The starting design was an antibody Fv modelled against an HMA domain-containing protein from the Terrabacteria group. It sat across the target's helices and neighbouring loops, with the heavy chain supplying most of the interface. All structures and binding outcomes here were computed predictions, not measurements.

Target sequence: MTSPSTSGSCCSSDGSCGSATAADGQGVGVTTVYKVSGMTCGHCEGAVSKEISALDGVTAVKAVAASGEVTVTSGAPLEEEAVRAAVDEAGYELVGTA

Starting design: VH: QVQLKESGPGLVAPSQSLSITCTVSGFSLSLHRANWVRQPPGKGLEWLGMIYRNGSTEYNSALKSRLSISKDNSKSQVFLKMNSLHTDDTARYYCARRTGLGFQYWGQGTTLTVSS VL: DIQMTQSPASLSASVGETVTITCRASGNIDDDLAWYQQKQGKSPQLLVYYGDRLFDGVPSRFSGSGSGTQYSLKINSLQPEDFGSYYCQHNDDYPLTFGGGTKLEIK

Predicted starting complex, target first:
Amino acid sequence: MTSPSTSGSCCSSDGSCGSATAADGQGVGVTTVYKVSGMTCGHCEGAVSKEISALDGVTAVKAVAASGEVTVTSGAPLEEEAVRAAVDEAGYELVGTA
Amino acid sequence: QVQLKESGPGLVAPSQSLSITCTVSGFSLSLHRANWVRQPPGKGLEWLGMIYRNGSTEYNSALKSRLSISKDNSKSQVFLKMNSLHTDDTARYYCARRTGLGFQYWGQGTTLTVSS
Amino acid sequence: DIQMTQSPASLSASVGETVTITCRASGNIDDDLAWYQQKQGKSPQLLVYYGDRLFDGVPSRFSGSGSGTQYSLKINSLQPEDFGSYYCQHNDDYPLTFGGGTKLEIK
């Protein structure tokens, strides 16, 4: 079953298309900003978001290709190895945290 | 360094079963997916199936009734089993790792000949 | 299931020429199309992803284009090392399928 979810155009890091969700802190948890290299537009954002969302405890993911930043909200801090593997599965490279 | 290496029986008679092992290194099967692809001599590539991190699988629709993919995370091994072999199953069998970009990592493949 | 129709099946060309290989998907694959090169006796190697993105290390004489159901791989100024087989593949949802391949031979 094919259900691709494209969010359209890539967003600028200083643009207004970043739909800040009121639920970024929904639930008790931590928010971590990761730096990911290789993302160039919306396909990249979707792929990274999908893989990280599949990790246990993740409640929100926002990937921004323009800045290379991926904001992740989770119930507890995520193991870096698990986040790295998810980013690797999407086809990109985890560089560190912002 | 990501590596995948296939090993199998080489020659098998028709109607019997095939078992091929892929040994991986440079990544963990508890964190990554694995795939099987085959290529008959002089012909194109055919995706056979895959196994997810959690052990669930997806299969080529035409071959599903004869295929089984499993793994042992602690041994870094993925297994392909195929029942009721035909001479048409003669091919080079690859294991491969797919990412969102495509199949980035391939083993060198192992040849299976199905012949009486 | 999505079927990939690739053409031509074989192609002869001289070093320095420009060639184009095409691939049609039987349904929408959300631009998630990959191209591979396979040299004789070797495993396939990824060239292009998302229809038009060059994989790291691939020479810029290769380019992908297309969207929807129609895709092309173009090789400008063919080099001796470019001869071999080429495959398209939709990389969207399972089951995955490859095109039938294009054998590119020296003329």

Binder residues carry H: for the heavy chain or L: for the light chain, and target residues have no prefix. Numbering is sequential along each chain rather than by an antibody scheme.

The heavy chain converged on Glu89, which formed salt bridges with H:Arg33 and H:Arg97, a hydrogen bond with H:His32 and a backbone-to-backbone hydrogen bond with H:Gly100. H:Arg33 and H:Arg53 paired with Glu51, H:Leu31 rested on Glu81 and Ala85, and H:Leu101 lay against Gly91. On the light chain, L:Asp30 and L:Tyr50 met His43, while L:Arg53 reached Thr40 and Cys41. Each variant was compared with the reference, meaning the best design up to that point.

## Variant 1

H:Arg98Val replaced a CDR-H3 arginine that only grazed Glu89. The substitution left predicted binding essentially unchanged and was not kept. Valine made the same marginal contact, suggesting that neither length nor charge mattered much here.

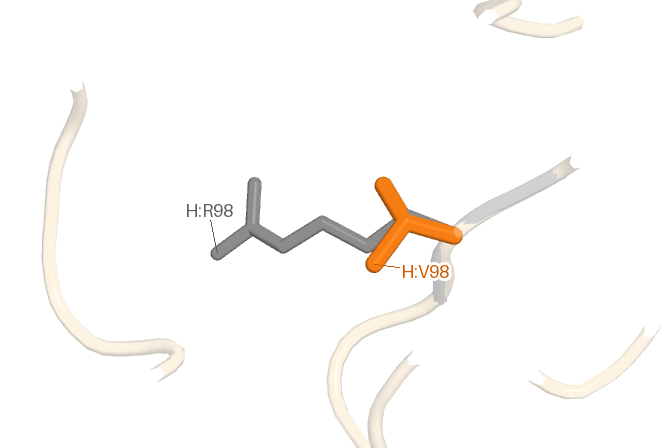
H:Arg98Val with the old binder laid onto the new pose, old side chain in gray and new in orange; target residues, blue in close-ups, are too distant to appear. Here and below, any dashes link polar atoms that lie close in one sampled model; some don't hold up in repeat predictions, and the text doesn't count them.

## Variant 2

H:Arg53Met + L:Tyr50Arg changed a CDR-H2 salt-bridge partner of Glu51 and a CDR-L2 ring lying against His43. The computed verdict was much worse binding, and the reference stood. No reliable pose emerged. Removing a positive charge near Glu51 or adding one beside His43 could each have been responsible.

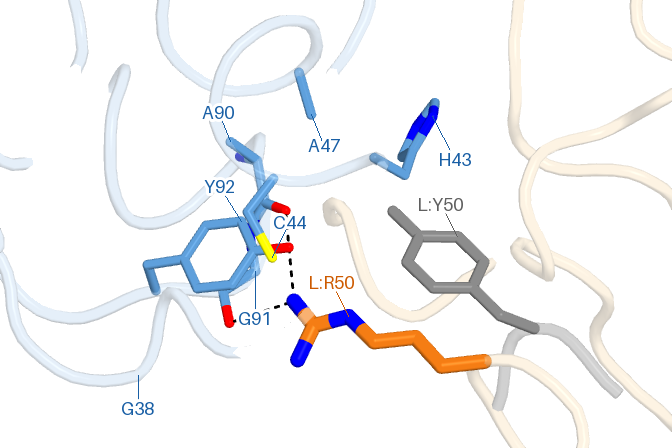
L:Tyr50Arg with nearby target residues, including His43, Cys44 and Tyr92.

## Variant 3

H:Gly100Tyr + L:Asp30Ser altered two residues that hydrogen-bonded through their backbones, to Glu89 and His43 respectively. The pair was worth a look because it impaired predicted binding, although both original bonds used main-chain atoms. Neither new residue held a steady target contact, and the pair was dropped. Glycine may have allowed a CDR-H3 shape that tyrosine could not adopt, though its effect was not isolated.

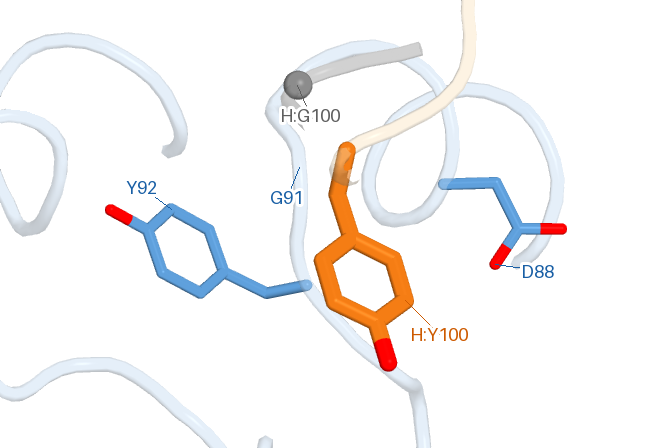
H:Gly100Tyr near Asp88, Gly91 and Tyr92, with the old binder laid onto the new pose.

## Variant 4

H:Leu101Val + L:Asp30Gln shortened the CDR-H3 side chain on Gly91 and changed the CDR-L1 residue whose backbone bonded to His43. Predicted affinity fell far below that of the reference, which was retained. The variant could not be placed with confidence. A short, branched valine may have failed to reach Gly91, but glutamine could also have contributed.

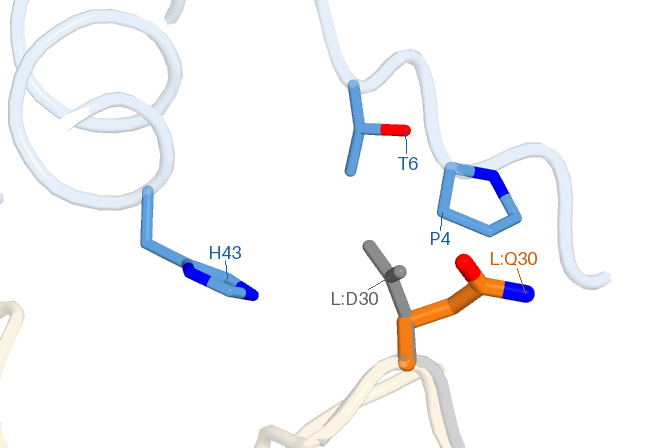
L:Asp30Gln near Pro4, Thr6 and His43, with the variant laid onto the earlier design's pose.

## Variant 5

H:Arg97Leu + L:Asp31Gly replaced an arginine paired with Glu89 and an aspartate that brushed His43. The binder bearing them greatly underperformed the reference in the prediction and was set aside. Its pose was too uncertain to read. Plausible causes were the loss of positive charge beside an acidic patch and a more flexible CDR-L1.

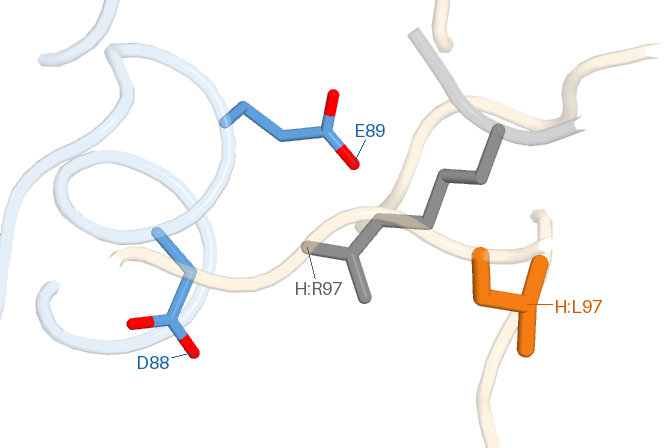
H:Arg97Leu beside target Asp88 and Glu89.

## Variant 6

H:Leu31Tyr + L:Tyr50Val enlarged the CDR-H1 residue on Glu81 and Ala85 and shrank the light-chain residue on His43. Following these substitutions, predicted binding was about the same, and neither was kept. H:Tyr31 hydrogen-bonded to Glu79 and covered Glu81, Ala82 and Ala85, while L:Val50 still met His43. Either both sites were tolerant, or a gain at one offset a loss at the other.

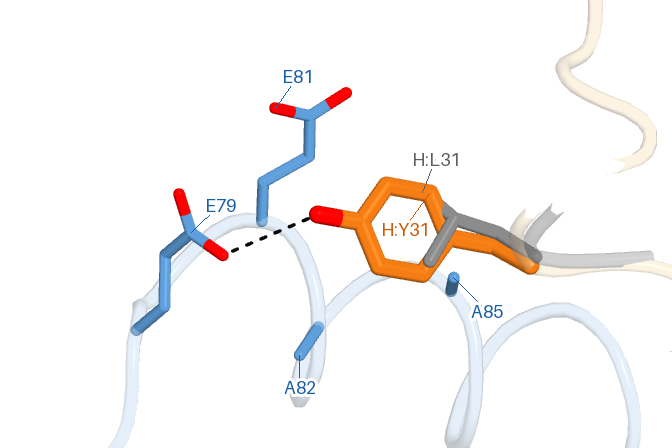
H:Leu31Tyr with target Glu79, Glu81, Ala82 and Ala85.

## Variant 7

H:Arg33His + L:Asp30Leu replaced the arginine bridging Glu51 and Glu89, along with the aspartate whose backbone bonded to His43. The pair left modelled binding roughly unchanged, so the starting design remained the reference. H:His33 leaned on Glu89 without either salt bridge, L:Leu30 preserved the backbone bond, and L:Tyr50 gained a hydrogen bond to Tyr92. The new contacts may have compensated, or the bridges may have contributed little.

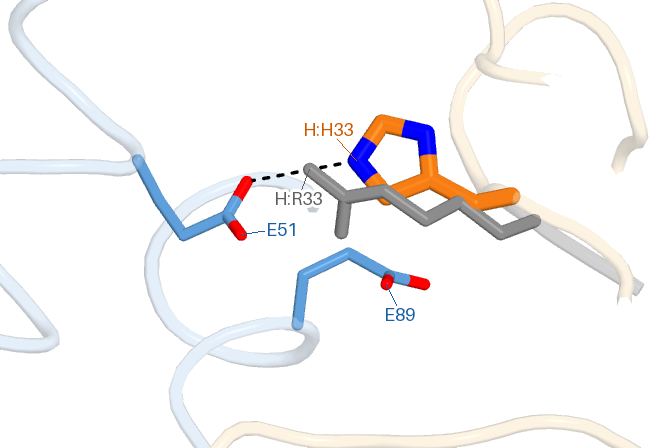
H:Arg33His with target Glu51 and Glu89.

## Variant 8

H:His32Tyr + L:Arg53His changed a CDR-H1 histidine that lay on Ala85 and Glu89, hydrogen-bonding to the latter, and an arginine that bonded to Thr40 and touched Cys41. The computed verdict was improved binding, and this variant became the reference.

H:Tyr32 spread across Ala85, Asp88 and Glu89 and hydrogen-bonded to Asp88. H:Arg33 gained packing against Glu89, while H:Arg97 lost its salt bridge there. L:His53 only skimmed Thr40 and Cys41. Tyrosine's broad ring and far-reaching hydroxyl seemed the likelier source of the gain, although neither substitution was tested alone.

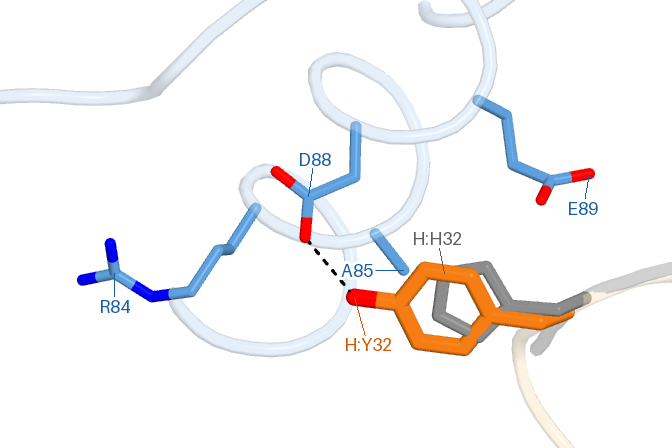
H:His32Tyr with target Arg84, Ala85, Asp88 and Glu89.

## Variant 9

H:Thr99Val + L:Asp31Ser altered a CDR-H3 threonine resting on Gly91 and the aspartate at the edge of His43. These modest changes were notable for sharply impairing predicted binding, and were discarded. H:Val99 only brushed Asp88 and Glu89, L:Ser31 had no stable contact, and H:Arg33 lost its backbone bond to Glu89. Since valine resembles threonine in shape, the threonine hydroxyl may have helped position the loop, but the light-chain change could also have mattered.

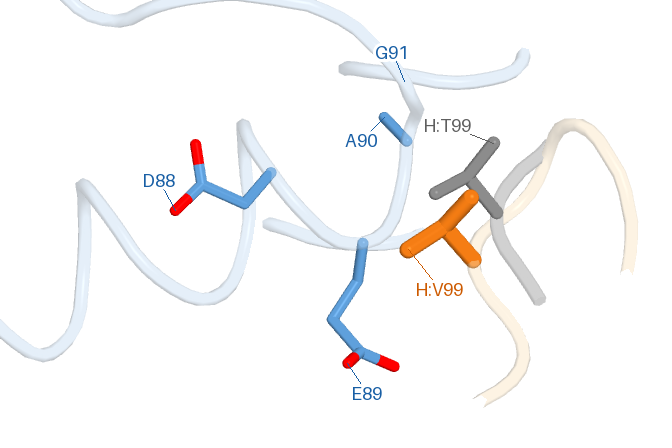
H:Thr99Val with target Asp88, Glu89, Ala90 and Gly91.

## Variant 10

H:Arg98Val was tried again on the updated reference, where the arginine still made only glancing contact with Glu89. Predicted affinity was about level with the reference, which stayed in place. Valine again hardly met Glu89, consistent with a peripheral role for this side chain.

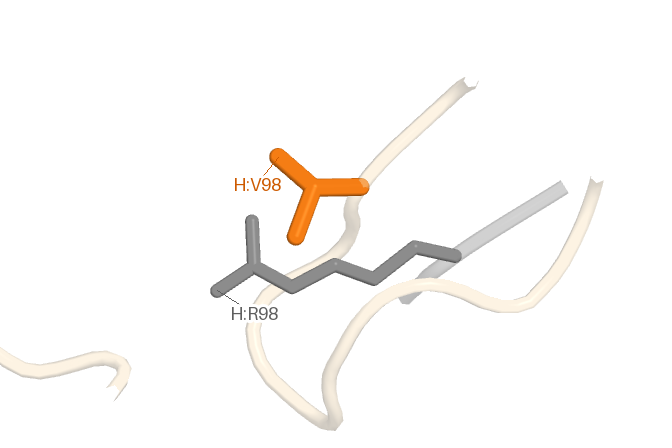
H:Arg98Val, with no target residue near enough to be drawn.

## Variant 11

H:Leu31Phe + L:Asp31Thr replaced the leucine on Glu81 and Ala85 and the aspartate grazing His43. The resulting binder was predicted to underperform the reference and was not kept. Yet H:Phe31 covered Glu79, Glu81, Ala82 and Ala85, and L:Thr31 hydrogen-bonded to His43. These added contacts did not explain the decline.

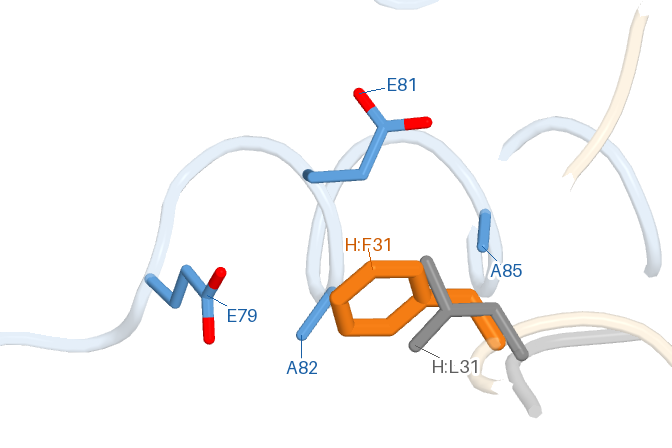
H:Leu31Phe with target Glu79, Glu81, Ala82 and Ala85.

## Variant 12

H:Arg97Thr + H:Gly100Tyr changed an arginine now only lightly touching Asp88 and Glu89, and the glycine bonded to the Glu89 backbone. Following these substitutions, predicted binding was greatly reduced, and the reference held. No dependable pose was found. As in variant 3, tyrosine may have distorted CDR-H3, and losing a positive charge near the acidic residues may have added to the cost.

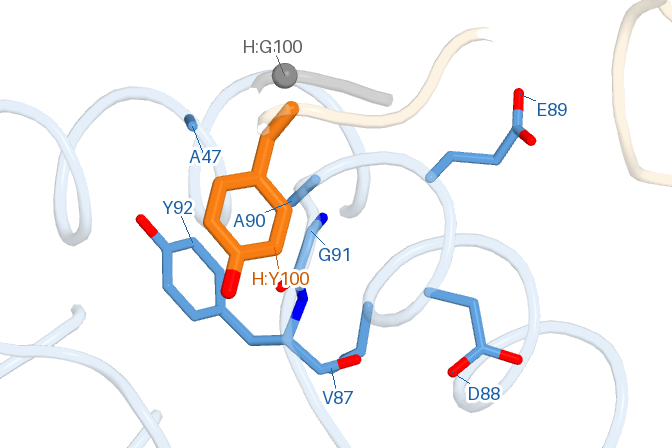
H:Gly100Tyr near Ala47 and the stretch from Val87 to Tyr92, with the variant laid onto the earlier design's pose.

## Variant 13

H:Tyr32Gly removed the side chain that covered Ala85, Asp88 and Glu89 and hydrogen-bonded to Asp88. It severely weakened predicted binding and was dropped. Glycine retained only a faint contact with Glu89, and the return of the H:Arg97 salt bridge to Glu89 did not compensate. This single substitution pointed to the tyrosine as a major support of the interface, though glycine may also have loosened CDR-H1.

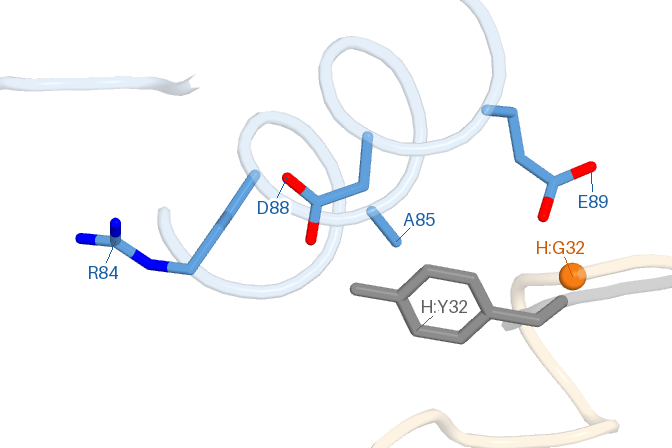
H:Tyr32Gly with target Arg84, Ala85, Asp88 and Glu89.

## Variant 14

H:Leu101Lys replaced the CDR-H3 leucine lying against Gly91. The modelled verdict was better binding, and the lysine was carried forward in a new reference. It lay along Gly91 and Tyr92 and hydrogen-bonded to the Gly91 backbone, while H:Gly100 gained a backbone-to-backbone bond with Ala90. Lysine probably suited this target loop because its long hydrocarbon stem preserved packing while its amine offered a hydrogen-bond donor that leucine's side chain lacked.

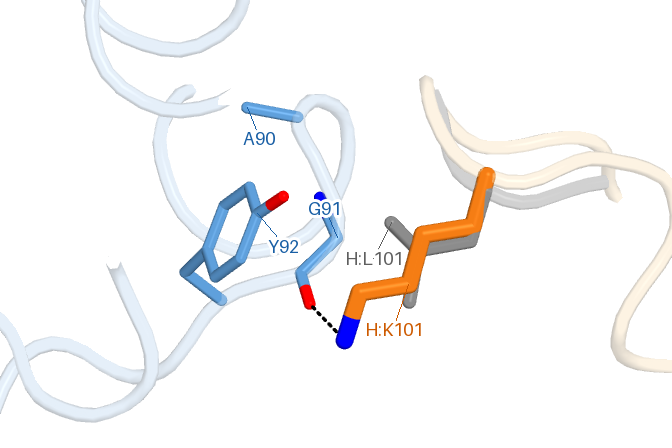
H:Leu101Lys with target Ala90, Gly91 and Tyr92.

## Variant 15

H:Tyr52Asp + H:Arg53Lys changed neighbours in CDR-H2. The tyrosine had no consistent target contact, and the arginine by now only skimmed Ala54, Leu55 and Glu89. The pair deserved attention because it improved predicted binding from the margin of the interface, and it became the reference. H:Asp52 made no steady contact, H:Lys53 just reached Leu55, and H:Thr99 lost packing against Glu89. The contacts offered no clear reason for the gain.

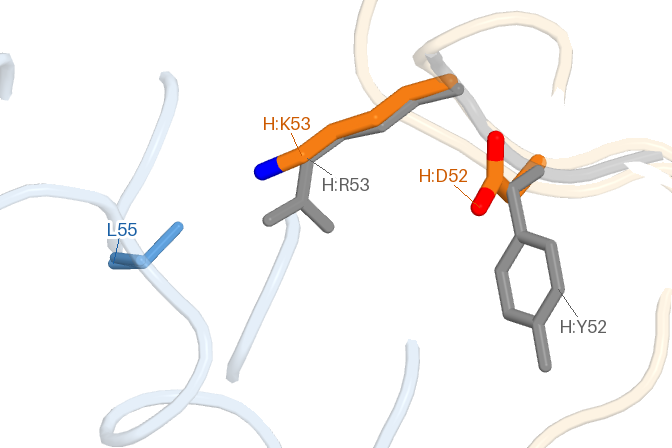
H:Tyr52Asp + H:Arg53Lys near Leu55, with the old binder laid onto the new pose.

## Variant 16

H:Tyr32Ser + H:Thr99Ser trimmed the tyrosine on Ala85, Asp88 and Glu89 and the threonine on Gly91. Predicted affinity was greatly diminished against the reference, and neither substitution was kept. H:Ser32 merely brushed Ala85 and Glu89, and H:Ser99 made only slight contacts from Asp88 to Gly91. H:Arg97 regained its Glu89 salt bridge, but H:Arg33 lost its packing there. Hydroxyl groups alone apparently could not replace the larger side chains, and variant 13 suggested that losing the ring could account for much of the drop.

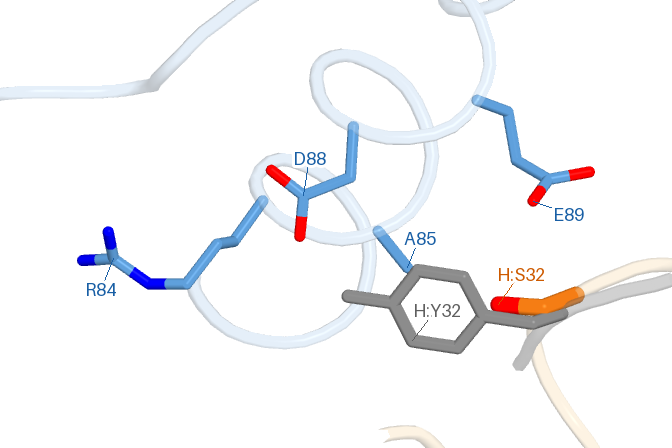
H:Tyr32Ser with target Arg84, Ala85, Asp88 and Glu89.

## Variant 17

H:Thr99Asp + H:Lys101Gln changed two residues on Gly91, of which the lysine also reached Tyr92. The binder bearing them fell short of the reference in the prediction and was set aside. H:Asp99 pressed against Glu89 and Gly91. H:Gln101 kept the Gly91 packing and hydrogen bond but not the Tyr92 contact, and H:Gly100 lost its bond to Ala90. Glutamine's shorter reach, or a more negative loop facing Asp88 and Glu89, may have been the cause.

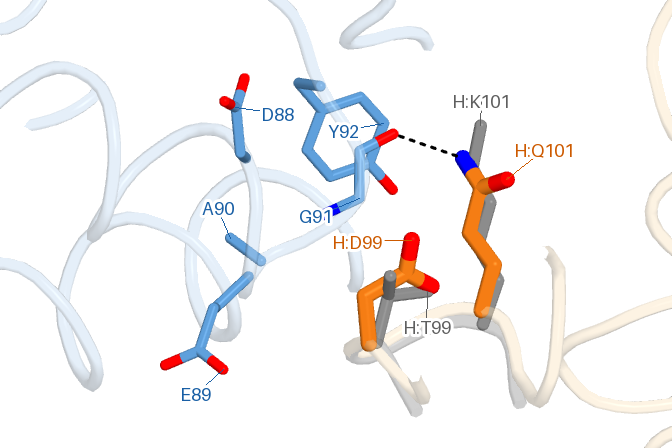
H:Thr99Asp + H:Lys101Gln with the target stretch from Asp88 to Tyr92.

## Variant 18

H:Tyr32Lys put a flexible, positive side chain in place of the ring that spanned Ala85, Asp88 and Glu89. Following the substitution, predicted binding was reduced, so tyrosine stayed. Lysine touched the same residues and formed a salt bridge with Asp88. H:Arg97 gained a bond to the Asp88 backbone and a bridge to Glu89, and L:Asp31 settled against His43, while H:Arg33 lost its packing on Glu89. Despite its acidity, this patch seemed to favor a broad, rigid ring over added charge pairing.

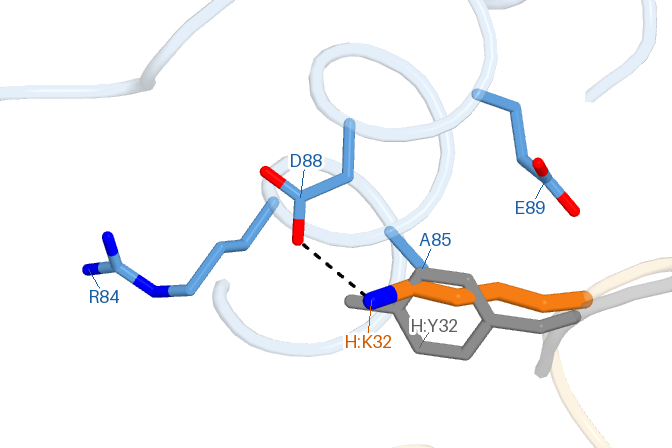
H:Tyr32Lys with target Arg84, Ala85, Asp88 and Glu89.

## The final design

The best design was variant 15, carrying H:His32Tyr + H:Tyr52Asp + H:Arg53Lys + H:Leu101Lys + L:Arg53His. It was predicted to bind far better than the starting design, and its interface was modelled with confidence.

Final design: VH: QVQLKESGPGLVAPSQSLSITCTVSGFSLSLYRANWVRQPPGKGLEWLGMIDKNGSTEYNSALKSRLSISKDNSKSQVFLKMNSLHTDDTARYYCARRTGKGFQYWGQGTTLTVSS VL: DIQMTQSPASLSASVGETVTITCRASGNIDDDLAWYQQKQGKSPQLLVYYGDHLFDGVPSRFSGSGSGTQYSLKINSLQPEDFGSYYCQHNDDYPLTFGGGTKLEIK

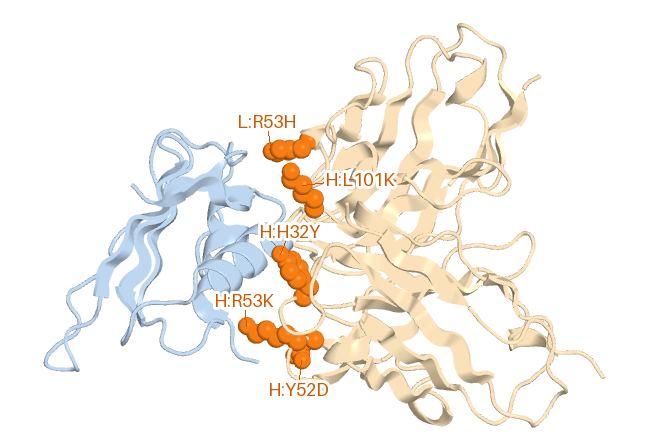
The whole final complex, with the target in pale blue, the binder in pale orange and side chains that differ from the start as orange spheres.

## What this target wants

The predictions favored a binder that covered the helix at Ala85, Asp88 and Glu89 and followed the target backbone into Gly91 and Tyr92. The clearest preferences were H:Tyr32, offering a broad ring and a hydrogen bond to Asp88, and H:Lys101, offering length and a donor for the Gly91 backbone. Paired substitutions also supported keeping the small, polar H:Thr99 and the backbone-bonding H:Gly100. H:Asp52 and H:Lys53 were favored together, for unclear reasons.

Other contacts appeared more adaptable. H:Arg33 bridged Glu51 and Glu89, H:Leu31 lay on the helix and L:Tyr50 met His43, yet histidine, tyrosine and valine respectively were tolerated there within paired variants.

The predictions argued against a small residue or lysine in place of H:Tyr32 and, less directly, against bulk at H:Gly100 or a more acidic CDR-H3. Every variant replacing H:Arg97 or L:Asp31 also fared worse, although neither was changed alone. Extra contacts and salt bridges were not by themselves a reliable sign of better predicted binding.